The target was a DUF3168 domain-containing protein from Laribacter hongkongensis. Its binding site ran from one face of a helix, across a short strand, and into the loop that follows. The binder was a nanobody (VHH), numbered here sequentially along its chain, as is the target.

Target sequence: MASPEEKLVAAVSPLCAGRLFPDFAPLGTLRPYAIWQQVGGTDVVFVDGDTADQLGVRFQIEVWADTRQQASMLMRQIAATLSAPPVLAESQGGAAARTDDANLRGSMQDFIIWGDA

Starting nanobody: QVQLQESGGGLVQAGGSLRLSCKASGITFSRYWFTWYRQAPGKERELVALIYTSGVTFTVDSVKGRFTISRDNVQNTVYLEMNNLKPEDTAVYYCNAQLSGTRIQYWGQGTQVTVSS

The predicted pose of the binder on its target:
């Protein structure tokens, strides 16, 4: 069974041509791209006293694009992909619009992804 | 002085294999995630594969199943194993290192890969 990070990468990276990065994108990254951060506590689930090491990790995903429509569309694709098998992520609230100093348009949404420790 | 030195490029016939190396010095290697990029003449630099500090990897669809990124934390080296090479893989290949949690990144000078038909 894959870790939450493995599930995130496998589901999201193909949607942005591999441009999925932790925390900050490299300078000069083509748009659109995504970043992710772990933004909450990690839940651990034990099964019958064994090392039943399931983690629920809360990830914040931001997508950045040249237009608001492009950012929104990519985030909807991400949410749909993460919510479907095999990931079955729990989305947390709705997507929030973002703008940065470089005149890029962003969308941000949180997801809980479960996987191996 | 931080330095990334790519090596292992060269001329190879279609169907052949190469292993690129990116030797890193002057950094705490395990704190960096790495990306291989390539740039063919007249084209934009494109992401090929990446490996996070966790060891999770991603490889773009155009080279999926043919290229494998890996890292050796003892030798402070990142590799790109390239199999079943095609003329369209001809490019200068660049290594990029980014310090986790920051915007600090470094680029190598590149190594030429030429695939003849």
């Amino acid at each position: 069974m894959a870790s939450p990070e493995e599930k995130l990468v496998a589901a999201v990276s193909p949607l942005c041509a591999g441009r999925l990065f932790p925390d900050f994108a490299p300078l000069g990254t083509l748009r659109p791209y995504a970043i992710w951060q772990q933004v909450g506590g990690t839940d651990v689930v034990f099964v019958d006293g064994d090392t039943a090491d399931q983690l629920g990790v809360r990830f914040q995903i931001e997508v950045w694009a040249d237009t608001r429509q492009q950012a929104s569309m990519l985030m909807r694709q991400i949410a749909a992909t993460l919510s479907a098998p095999p990931v079955l992520a729990e989305s947390q609230g709705g997507a929030a619009a973002r703008t940065d100093d470089a005149n890029l348009r962003g969308s941000m949404q949180d997801f809980i992804i479960w996987g191996d420790a | 002085q931080v330095q990334l030195q790519e090596s292992g490029g060269g001329l190879v016939q279609a169907g052949g294999s190469l292993r690129l190396s990116c030797k890193a010095s002057g950094i705490t290697f395990s704190r960096y995630w790495f990306t291989w990029y390539r740039q063919a003449p007249g084209k934009e630099r494109e992401l090929v594969a990446l490996i996070y500090t966790s060891g999770v990897t991603f490889t773009v669809d155009s080279v999926k199943g043919r290229f494998t990124i890996s890292r050796d934390n003892v030798q402070n080296t990142v590799y790109l194993e390239m199999n079943n090479l095609k003329p369209e893989d001809t490019a200068v290949y660049y290594c990029n290192a980014q310090l986790s949690g920051t915007r600090i990144q470094y680029w190598g000078q590149g190594t030429q890969v030429t695939v003849s038909s």

All structures and outcomes described here were predicted by a structural model, and none was verified by experiment.

In the starting complex, the nanobody's CDR2 lay along the target helix and reached the strand. Binder residues W33, L47 and L50 gathered around target F21, while CDR3 met the target loop from D23 to P26.

The first variant carried R103E in CDR3, reversing the charge of an arginine that rested against target F24. Computed binding went down sharply. The model could not place the nanobody with confidence, so there were no new contacts from which to read a cause.

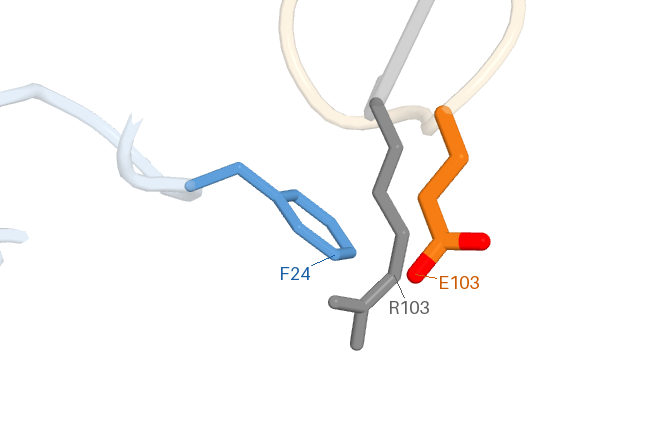
R103E is shown beside target F24, with the old side chain in gray, the new one in orange and the target in blue. Only one of the repeated predictions is pictured each time, with dashes for its possible hydrogen bonds; only those that persist from model to model count as bonds in the text.

In CDR1, W33F put a smaller aromatic ring in place of a tryptophan that touched target F21, P22 and P26. This variant scored above the starting design and became the best design so far. F33 kept F21 and P22 but no longer reached P26. A single ring may have fitted the hydrophobic surface of F21 and P22 more comfortably, outweighing the lost contact.

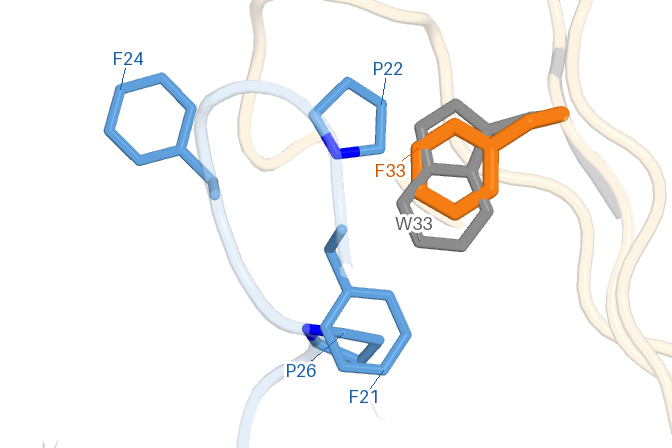
W33F is shown with target F21, P22, F24 and P26.

R103E was then tried with F33 in place, again removing an arginine that lay on target F24. This time it was predicted to be neutral, and R103 was retained. E103 also leaned on F24, probably through its methylene groups, which suggested that the contact did not need a positive charge. The contacts did not explain why the same mutation behaved so differently in the two backgrounds.

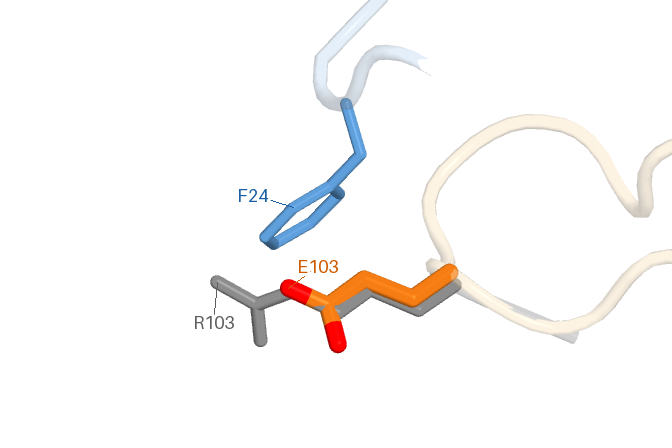
R103E in the F33 background is shown next to target F24.

S100P changed a CDR3 serine that only grazed target P22 and D23. Predicted affinity decreased steeply, and the mutation was dropped. The proline did settle against target P22, so the cost probably lay in the backbone. Proline restricts backbone angles and lacks an amide hydrogen, and either property could have disturbed CDR3.

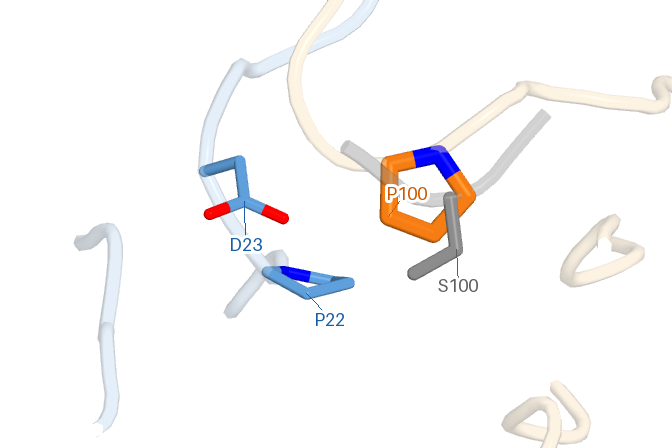
S100P is shown with target P22 and D23.

The next variant combined Y52H and S54R in CDR2. Y52 had touched target V9 and P22 and hydrogen-bonded to the backbone of target L20, while S54 had hydrogen-bonded to target E5. The pair was predicted to destabilize the complex severely and was not kept. No reliable binding geometry emerged. Histidine may have been too short to reach L20, or arginine too bulky beside E5, but their effects could not be separated.

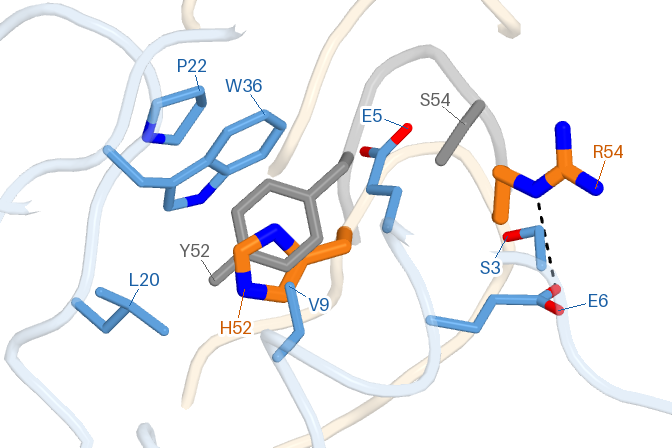
Y52H and S54R are shown among target residues including E5, V9, L20 and P22.

Y52L came together with R103G, replacing both the tyrosine that bridged target V9, L20 and P22 and the arginine on target F24. The variant scored far below the best design so far. Its placement on the target was uncertain. Leucine has no side-chain group for a hydrogen bond, and glycine has no side chain to cover F24, so either mutation could have contributed.

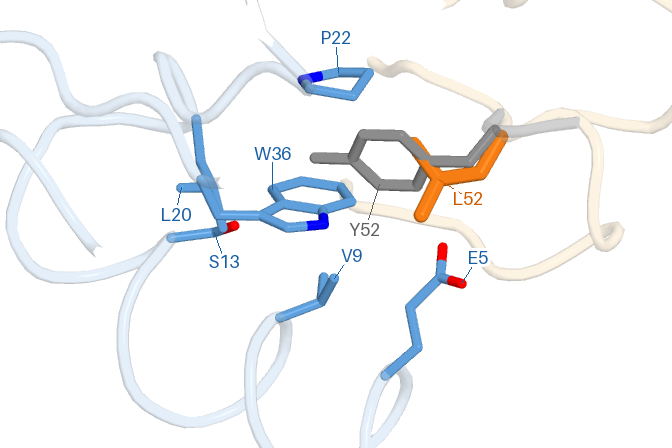
Y52L, laid onto the earlier design's pose, is shown with target E5, V9, S13, L20, P22 and W36.

S54A removed only the hydroxyl through which the binder's serine bonded to target E5. It was predicted to be strongly deleterious, and serine stayed. The alanine hardly reached E5. The lost hydrogen bond was the likely cause, since a carboxylate at an interface benefits from a donor and a methyl group cannot supply one.

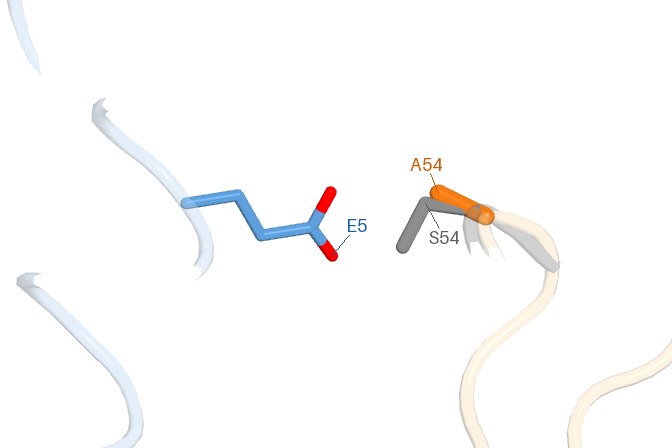
S54A is shown opposite target E5.

In CDR3, Q98M replaced a glutamine that hydrogen-bonded to the backbone of target F24 and, in this background, also touched target P26. Predicted affinity increased, and M98 joined F33 in the best design so far. Methionine gave up the hydrogen bond but lay along target F24, A25 and P26. Its flexible, nonpolar chain probably suited these hydrophobic residues better than an amide did. Unlike the bond at binder position 54, this one could be traded for packing.

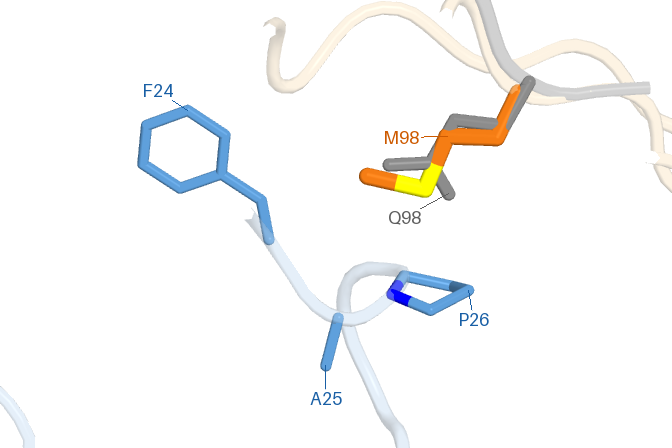
Q98M is shown with target F24, A25 and P26.

L50I and S100Q were introduced together. L50 in CDR2 had sat against target F21, and S100 had made only glancing contact with target P22 and D23. Computed binding went up, and both mutations were carried forward. I50 stayed on F21, while Q100 now pressed against P22. The longer reach of glutamine or the different branching of isoleucine might have helped, but neither was tested alone.

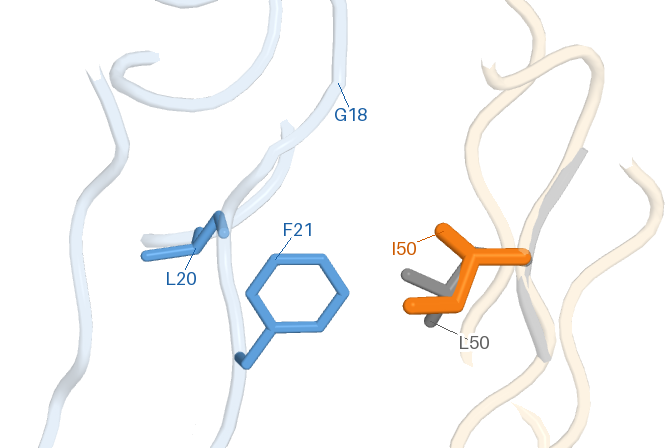
L50I is shown with target G18, L20 and F21.

Y52R exchanged the CDR2 tyrosine for arginine. By this stage the tyrosine touched target W36 as well as V9 and P22, and still bonded to the L20 backbone. The variant scored far below the best design so far and was discarded. The model found no convincing arrangement of the complex. As a single mutation, it showed that position 52 itself was sensitive, plausibly because a flexible, charged chain was a poor substitute for a ring among nonpolar neighbors.

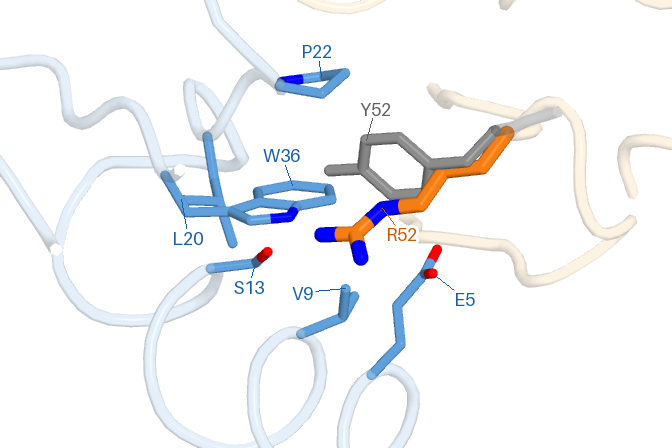
Y52R, superimposed on the earlier design's pose, is shown with target E5, V9, S13, L20, P22 and W36.

R103K swapped the arginine lying on target F24 for the other long, positively charged residue. Computed binding was essentially unchanged, so arginine remained. Lysine covered F24 too. Together with the neutral glutamate result, this suggested that several long side chains could serve here, at least in designs with F33.

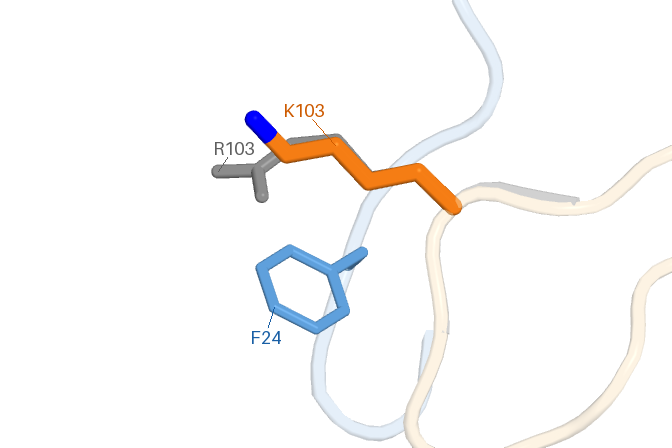
R103K is shown beside target F24.

Another variant paired Y52R with G101D. Y52 had contacted target V9, L20, P22 and W36, and G101 in CDR3 had used its backbone to hydrogen-bond to target D23. Predicted affinity decreased greatly, and neither mutation was kept. The modelled complex was too uncertain to yield contacts. An aspartate near D23 might have been repelled, but Y52R alone had already caused a large loss, so little could be concluded about G101D.

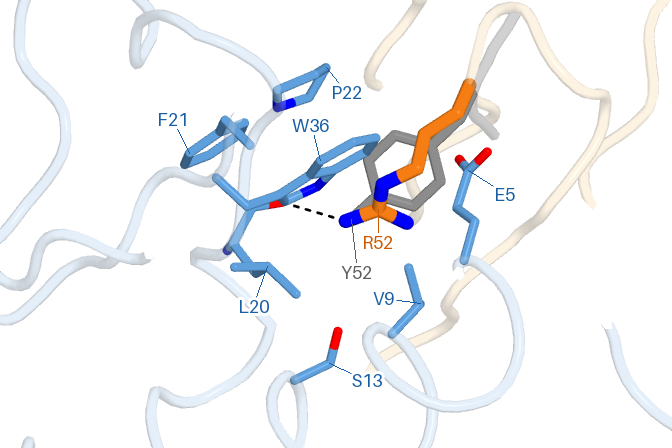
Y52R from the double mutant is shown with target residues including V9, L20, F21, P22 and W36.

Y52F and T102R were tested as a pair. The first removed the hydroxyl from the tyrosine that bonded to the target L20 backbone, and the second enlarged a CDR3 threonine that just brushed target F24. The combination was predicted to be highly deleterious and was set aside. It gave no dependable pose. Because phenylalanine preserved the ring, the result was consistent with an important role for the hydroxyl, although R102 could also have been responsible.

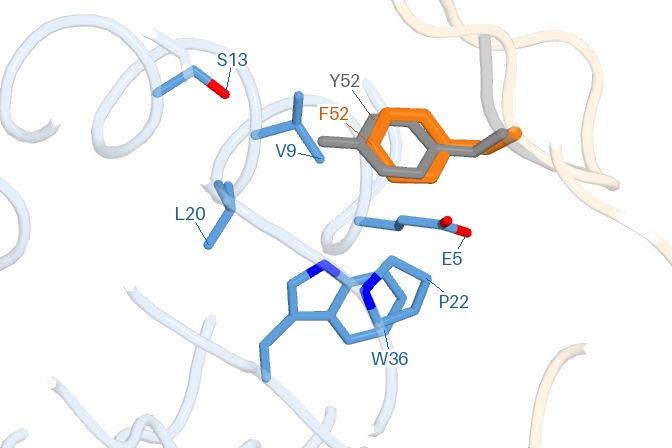
Y52F is shown with target E5, V9, S13, L20, P22 and W36.

Q100L put a nonpolar side chain where the binder's glutamine met target P22. The variant scored about level with the best design so far, which kept Q100. Leucine met P22 as well, suggesting that contact with the proline ring did not depend on the amide.

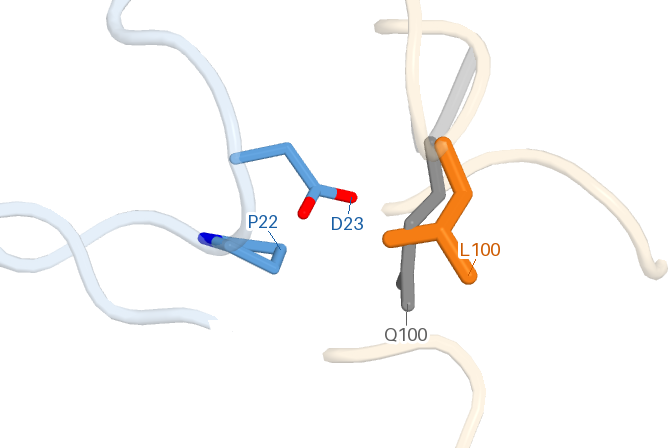
Q100L is shown with target P22 and D23.

F58T and Q100F removed an aromatic ring from CDR2 and added one to CDR3. F58 had covered target S13, P14 and G18, and Q100 had rested on target P22. Together they were predicted to destabilize the complex, and they were not adopted. T58 touched V9 and S13 but lost P14 and G18, while F100 remained on P22. Poorer coverage of the end of the helix was a plausible cause, though a cost from the bulk of F100 could not be excluded.

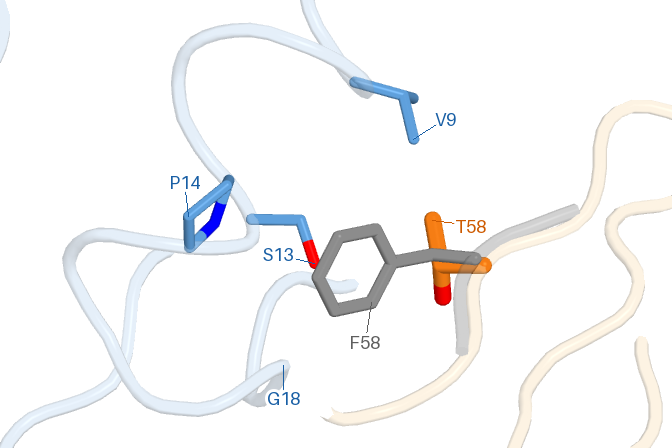
F58T is shown with target V9, S13, P14 and G18.

Q105T shortened a CDR3 glutamine that lay against target P26. Predicted affinity held about steady, and Q105 was retained. Threonine scarcely touched P26, so that contact appeared to contribute little, perhaps because binder M98 also covered the proline.

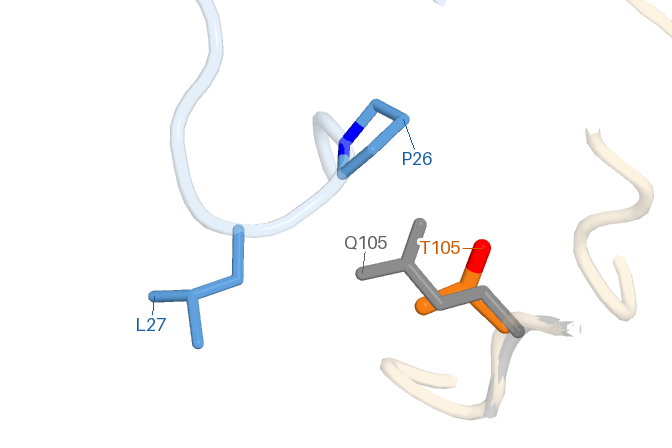
Q105T is shown with target P26 and L27.

The best design overall carried W33F, L50I, Q98M and S100Q. It scored far above the starting nanobody, and its interface was modelled with confidence.

Final nanobody: QVQLQESGGGLVQAGGSLRLSCKASGITFSRYFFTWYRQAPGKERELVAIIYTSGVTFTVDSVKGRFTISRDNVQNTVYLEMNNLKPEDTAVYYCNAMLQGTRIQYWGQGTQVTVSS

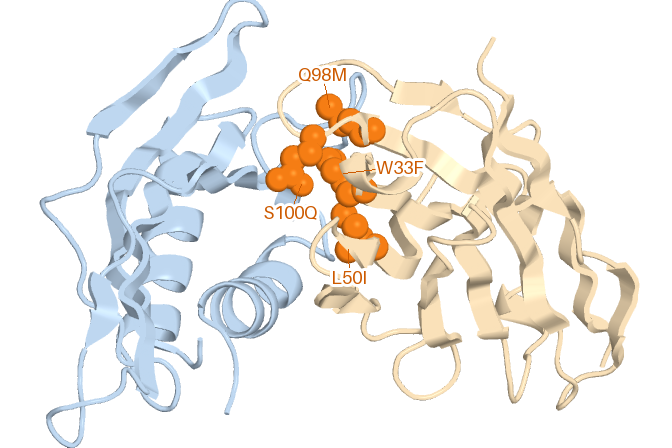
The whole final complex is shown with the target in pale blue, the binder in pale orange and the side chains that differ from the start as orange spheres.

Taken together, the predictions favored a binder that covered the target's largely hydrophobic stretch from F21 to P26 with well-fitting nonpolar side chains. Phenylalanine was preferred to tryptophan at binder position 33, against target F21 and P22, and methionine to glutamine at position 98, along target F24 to P26. Binder I50 and Q100 were favored as a pair. In the framework, L47 contacted target G18, R19 and F21, and E44 touched target L30, but neither was varied.

On the helix side, the predictions favored keeping binder Y52, with its ring against target V9, P22 and W36 and its hydrogen bond to the L20 backbone, and S54 as a small donor to target E5. The case for an aromatic residue at binder position 58 rested on a double mutant. V56 on the helix and G101 at target D23 were never tested alone.

Parts of CDR3 were more permissive, accepting leucine at 100, lysine at 103 or threonine at 105 with little change in computed binding. The changes to avoid, according to the predictions, were replacing Y52, removing the S54 hydroxyl and putting proline at 100. Glutamate at 103 was a risk that depended on the rest of the design.